# Editing a minibinder against an HU family protein

The target is an HU family DNA-binding protein from an unclassified Lentimicrobium. The site is a largely hydrophobic surface formed by helices and a strand, bordered by polar and charged residues.

Target sequence: MIKYKVIPLADKISSAVVKYQYYPRICDREKINLLELSRLISRQCSFTTADVYGVLEAFVGNIPSLLLENKSIELGDLGIFSLHAKAKGSPEKQQVTKNNITELKIAFRPSKRLKQSLVGAKFQKVKS

Starting binder, 64 residues: SDEREIRILRAKIAFLRRMIERLNRRPARNTLPGRTFRSILEFLLRFYEEALREAERRLRRERS

The predicted pose of the binder on its target:
């Protein structure tokens, strides 16, 4: 079950009025580390945990270098990792340089199949 | 050295190919977790295969 709590947020500012509304926020996530994930995959696919862990560690370790080589990482039914840039503009085309880029962000775009797997999610409201 | 790098890359490639072959023989191959893990294996395999081709070209140039 996906746990959520109720929080207040300023939803919108109109001319002279700030509105506050209540929203759900997912909370109390349990963390699973790479070793625990490797144990799950090991049992599902009949590999040793050590072999699975080695593969996953190699994969994770290659993400930054590949993205910095101007590559996207396309992983079928998982999705796509890519770099996105935040930038400031210049008034003339020829004034644009790498210094216009203010931040690099790693973006993940889930596949259609992965997003569809969320259908039918069950929720549990957390009490304060 | 390029020769040591080539040896290491060939071992990694052989390992990944064996894992893919074993996965392909399991019912889990058709599940979302199984297909995701296969995609990771295939991604790393292609990456190491390209690195191997590059290392082999460097070694040939050094010997020519």
């Amino acid at each position: 079950m996906i746990k959520y709590k109720v929080i207040p947020l300023a939803d919108k500012i109109s001319s002279a009025v700030v509105k506050y509304q209540y929203y759900p926020r997912i909370c109390d996530r349990e963390k699973i580390n790479l070793l625990e994930l490797s144990r799950l995959i090991s049992r599902q696919c009949s590999f040793t945990t050590a072999d699975v862990y080695g593969v996953l560690e190699a994969f994770v370790g290659n993400i930054p270098s590949l993205l910095l080589e101007n590559k996207s990482i396309e992983l079928g039914d998982l999705g796509i990792f890519s770099l996105h840039a935040k930038a400031k503009g210049s008034p003339e085309k020829q004034q644009v340089t790498k210094n216009n880029i203010t931040e690099l962000k790693i973006a993940f775009r889930p596949s259609k199949r992965l997003k569809q797997s969320l259908v039918g999610a069950k929720f549990q409201k957390v009490k304060s | 050295s390029d020769e040591r790098e080539i040896r290491i890359l060939r071992a990694k490639i052989a390992f990944l190919r064996r894992m893919i072959e074993r996965l392909n023989r399991r019912p889990a191959r058709n599940t979302l977790p199984g297909r995701t893990f296969r995609s990771i294996l295939e991604f790393l395999l292609r990456f190491y295969e390209e690195a191997l081709r590059e290392a082999e070209r460097r070694l040939r140039r050094e010997r020519s």

The binder presents two helices joined by a loop. All structures and binding outcomes here come from computation, with none measured in the laboratory. Each step edits the best design so far, called the template, and is compared with it.

## Step 1: F47T

With F47T, predicted affinity rises sharply. The binder's phenylalanine in helix 2 lay against target N62 and L66, which threonine only grazes. Elsewhere, binder A28 gains contact with target C45, and binder P33 with target Q44. Removing the bulky ring may let the whole binder seat better. This design becomes the template.

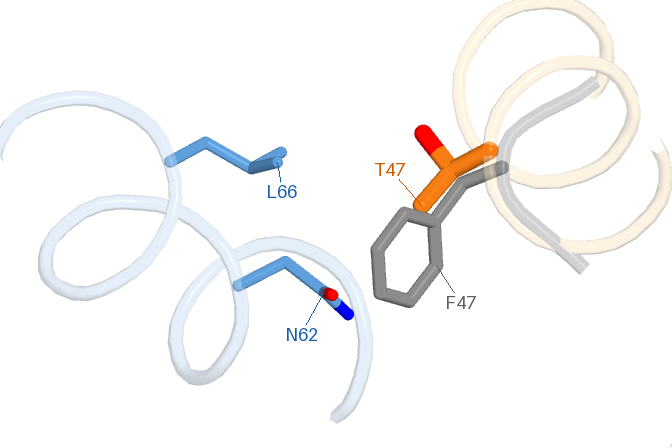
F47T beside target N62 and L66, with the old side chain in gray, the new one in orange and target residues in blue. In every panel, a dashed line is a polar contact in that particular model; some don't hold up in repeat predictions, and the text doesn't count them.

## Step 2: F37Y

F37Y is strongly disfavored by the calculation. The binder's F37, in helix 2, nestles among target I41, F47, V52 and V55; with tyrosine, no reliable complex emerges. The added hydroxyl probably lacks room or a hydrogen-bonding partner in this nonpolar pocket. The template keeps phenylalanine.

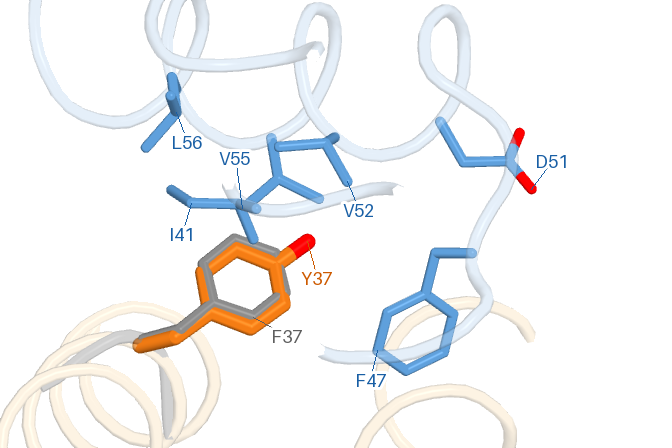
F37Y with target I41, F47, D51, V52, V55 and L56.

## Step 3: L41T/L44A/Y48V

L41T/L44A/Y48V is predicted to impair binding severely and is dropped. In helix 2, binder L41 covers target V55, binder L44 covers target V55 and A58, and binder Y48 brushes target A58 and N62. The variant's placement is uncertain. Shrinking all three side chains likely removes too much hydrophobic surface, though their individual shares are unknown.

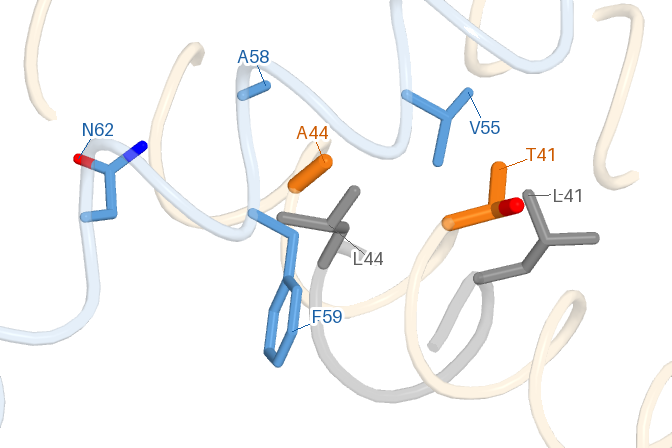
L44A and L41T with target V55, A58, F59 and N62.

## Step 4: L44V

Predicted affinity is essentially unchanged by L44V. The binder's leucine touched target V55 and A58, while valine touches A58 and F59. Binder I40 and F43 also reach target L56 and N62, respectively. Repacking seems to accommodate the shorter hydrophobic side chain, but without a gain the template stands.

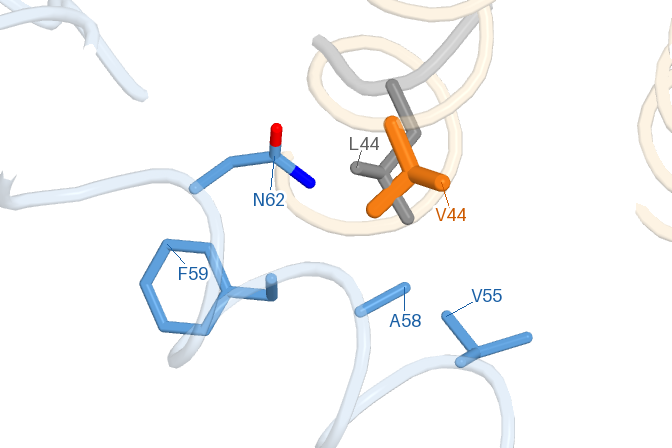
L44V with target V55, A58, F59 and N62.

## Step 5: M19R

Predicted affinity falls steeply with M19R. The binder's methionine in helix 1 rests on target F47, D51 and V55, and the arginine variant has no dependable bound structure. Although D51 offers an opposite charge, burying arginine against the two hydrophobic residues probably costs too much. Methionine stays.

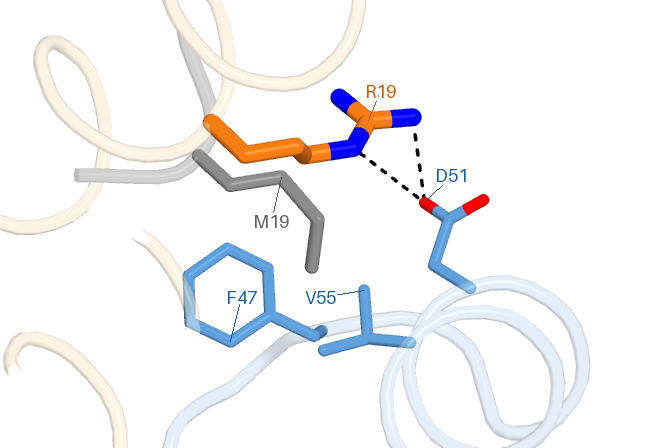
M19R with target F47, D51 and V55.

## Step 6: L32F

L32F is favored by the calculation. Near the start of binder helix 2, the template's leucine only skims target D77, L114 and S117. Phenylalanine settles against D77 and L114, suggesting that its broader ring fills space left open by leucine. The edit is carried forward.

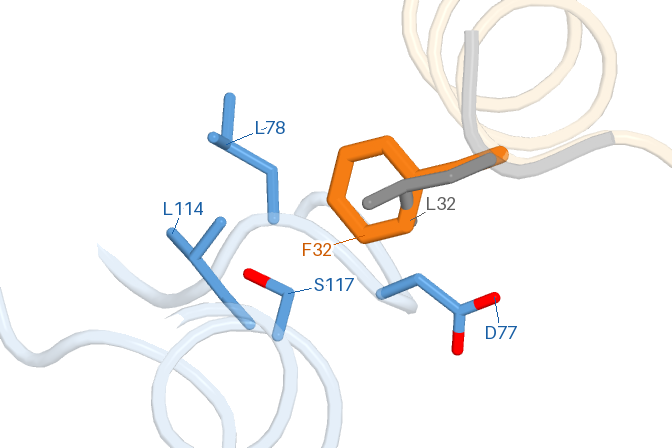
L32F with target D77, L78, L114 and S117.

## Step 7: R26Q/P33V/T36G

Predicted affinity is higher with R26Q/P33V/T36G. In the binder's loop, arginine scarcely reached target C45 and S46; glutamine contacts both and hydrogen-bonds to the S46 backbone. In helix 2, valine keeps proline's contact with target Q44 and adds I41, while glycine gives up most of threonine's contact with target L78.

Binder F32 also gains target R113, and binder L23 loses target C45. Better packing around the start of helix 2 may explain the gain, but this step cannot credit any single edit. All three enter the template.

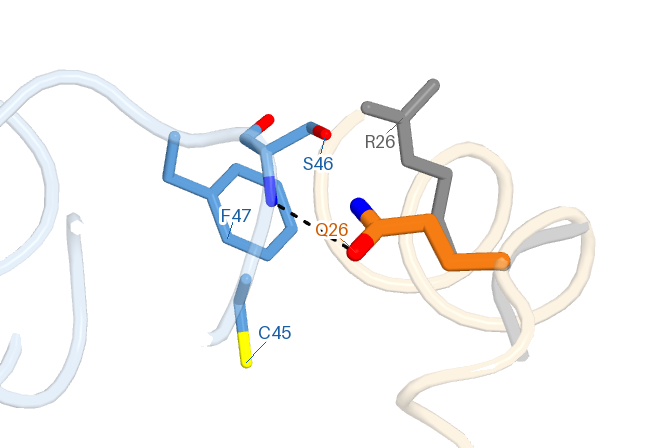
R26Q with target C45, S46 and F47.

## Step 8: G34S/R35H/E50Q

G34S/R35H/E50Q is computed to be highly unfavorable and is set aside. Binder R35 forms a salt bridge with target D77, despite lying near the positive target R113. Histidine touches both but replaces the salt bridge with a hydrogen bond. Binder position 34 still grazes target C45, and position 50 remains without a steady partner.

The binder's loop also loosens, with Q26 losing target S46 and A28 losing target C45. Both the missing charge pair and the weaker loop contacts could contribute.

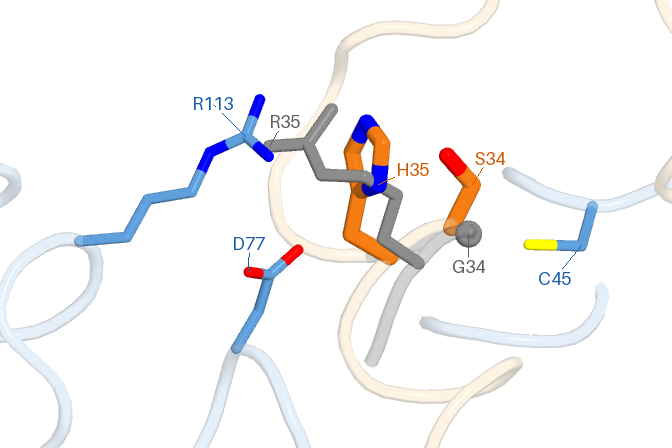
R35H and G34S with target C45, D77 and R113.

## Step 9: V33T

V33T leaves predicted affinity about level. The binder's threonine has a shape similar to valine's, preserves contact with target I41 and Q44, and adds a hydrogen bond to Q44. That bond may merely repay the cost of taking the hydroxyl out of water. The template retains valine.

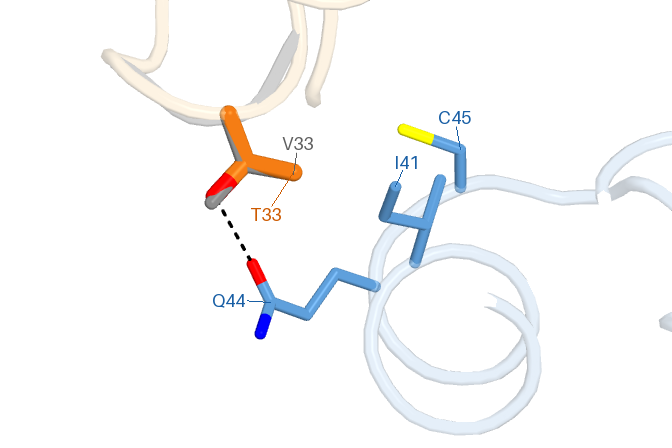
V33T with target I41, Q44 and C45.

## Step 10: F37I/L44F/E50Q

The calculation heavily disfavors F37I/L44F/E50Q, so the template holds. No convincing complex is obtained. Isoleucine may underfill the pocket that binder F37 occupied, while phenylalanine may crowd target V55, A58 and F59, where binder L44 sat. Binder E50 had no lasting contact to lose, making the two hydrophobic edits the likelier causes.

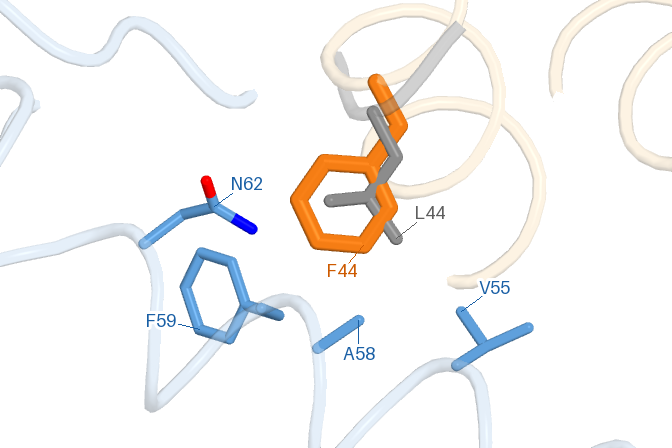
L44F with target V55, A58, F59 and N62.

## Step 11: F43Y/R46Y/E50K

Predicted affinity is much lower for F43Y/R46Y/E50K, and it is discarded. Binder F43 lies against target F59, L66, I73 and L75; tyrosine loses F59 and brings a hydroxyl into nonpolar surroundings. R46Y removes a faint contact with target E74, and E50K puts a positive charge near target K71.

Binder F32 and T47 also lose target D77 and L66, respectively, although binder F37 gains target L56. Hydroxyl burial and charge repulsion are both plausible penalties.

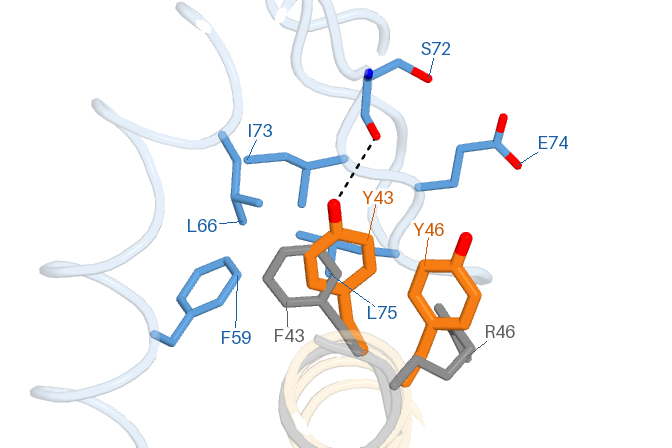
F43Y and R46Y with target F59, L66, I73, E74 and L75.

## Step 12: E50S

The calculation is indifferent to E50S. Neither glutamate nor serine at this position in binder helix 2 contacts the target consistently, so the negative charge appears dispensable. The template is unchanged.

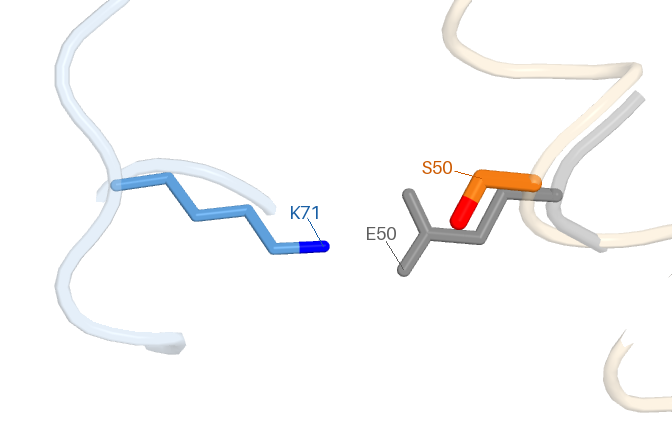
E50S near target K71.

## Step 13: A28I/F32N/R46N

A28I/F32N/R46N brings a large fall in predicted affinity and is not kept. Binder F32 covered target D77, R113 and L114, whereas asparagine merely brushes S117. Isoleucine in the binder's loop adds target Q44 to alanine's contact with C45, and R46N loses the slight contact with target E74.

Binder R35 also loses its salt bridge to target D77, and binder V33 leaves target I41. New hydrogen bonds from binder R22 and Q26 to target S46 apparently cannot compensate. Losing the ring is a likely cause, though it is not tested alone.

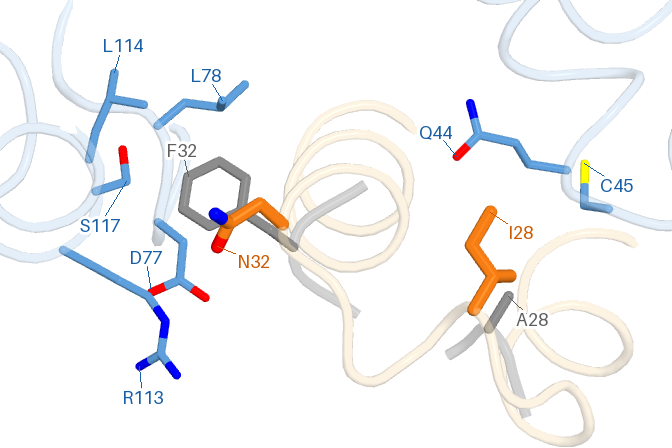
F32N and A28I with target Q44, C45, D77, R113, L114 and S117.

## Step 14: F43L/T47I/E50Y

F43L/T47I/E50Y is computed to be roughly neutral, leaving the template in place. Leucine at binder position 43 retains only target F59 from the ring's former partners. Isoleucine at binder position 47 keeps target L66 and adds N62, while tyrosine at 50 finds no steady partner. Gains and losses may cancel, so F43L alone is not shown to be harmless.

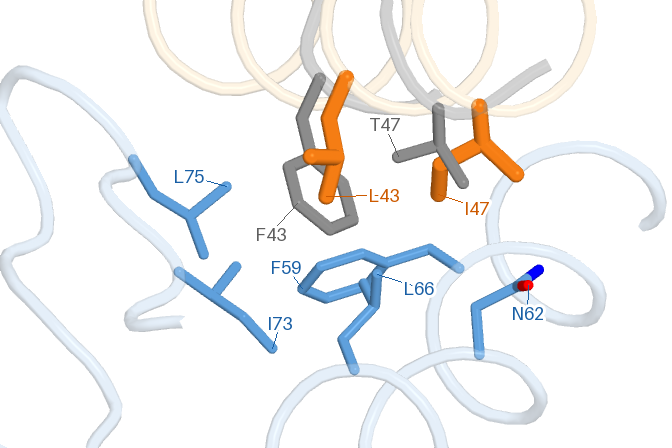
F43L and T47I with target F59, N62, L66, I73 and L75.

## Step 15: V33Y/T47Y/E50D

V33Y/T47Y/E50D is predicted to impair binding greatly and is abandoned. Tyrosine at binder position 33 keeps target Q44 but loses I41, and binder F32 loses target D77. Binder position 47 still touches target L66, and position 50 stays unengaged. These modest shifts do not fully explain the drop, but a ring at 47 may restore the poor fit inferred in step 1.

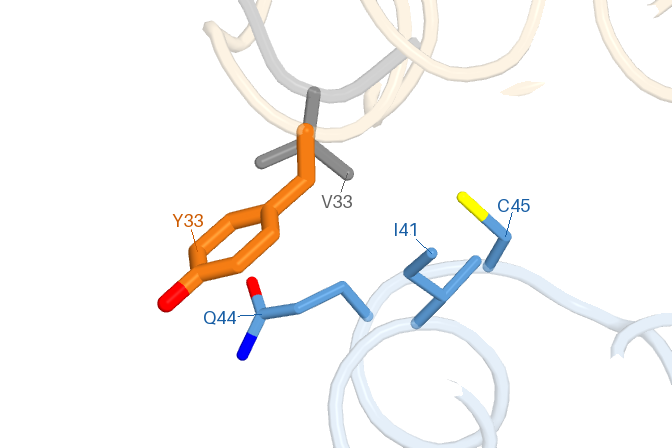
V33Y with target I41, Q44 and C45.

## Step 16: Q26R

Predicted affinity holds steady with Q26R. The binder's glutamine hydrogen-bonded to the backbone of target S46; arginine bonds to the backbones of both C45 and S46. Binder R22 loses its own bond to S46, and binder L23 regains target C45. This neutral reversal suggests that the gain in step 7 owes more to P33V, T36G or both. Glutamine remains in the template.

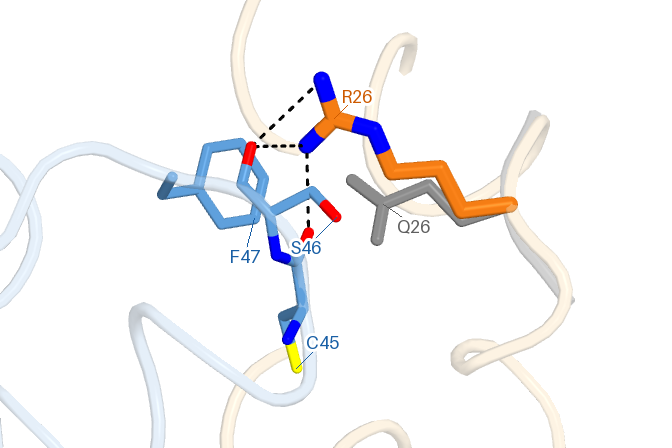
Q26R with target C45, S46 and F47.

## Step 17: R29A

R29A makes little difference to predicted affinity and is not adopted. This binder loop position has no persistent target contact as either arginine or alanine. Binder V33 loses contact with target I41, evidently at little cost.

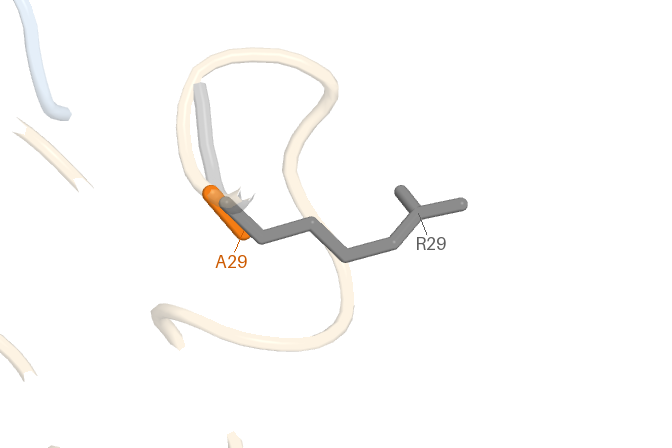
R29A, with no target residue close enough to be drawn.

## What the predictions favor at this site

The best design is the template from step 7, carrying R26Q/L32F/P33V/T36G/F47T. Its interface is modelled with confidence, and its predicted affinity is far higher than that of the starting binder.

Final sequence: SDEREIRILRAKIAFLRRMIERLNRQPARNTFVGRGFRSILEFLLRTYEEALREAERRLRRERS

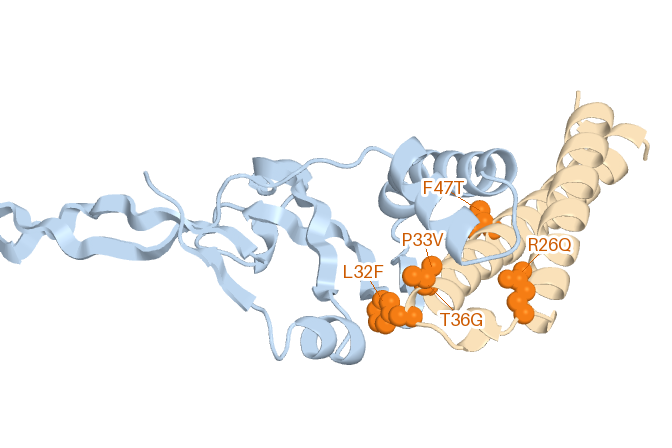
The final complex, with the target in pale blue, the binder in pale orange and side chains that differ from the start as orange spheres.

The predictions favor a closely fitted hydrophobic core. Binder M19 and F37 cover the patch around target F47 and V55, while binder I40, L41, F43 and L44 extend the packing across target V55, A58, F59 and L75. Binder position 44 accepts leucine or valine. An aromatic ring is favored at binder position 32, against target L114, but a smaller side chain such as threonine is favored at 47, beside target L66.

At the rim, the best design pairs binder R35 with target D77 and offers hydrogen bonds from binder R22 and Q26 to the backbone of target S46. Binder position 33 suits compact valine or threonine, and position 29 tolerates alanine and 50 serine.

The calculations argue against arginine at binder position 19, tyrosine at 37 and a return to phenylalanine at 47. Combined edits also suggest caution about shrinking several core side chains together, removing the ring at 32, breaking the R35 salt bridge or placing a positive charge near target K71.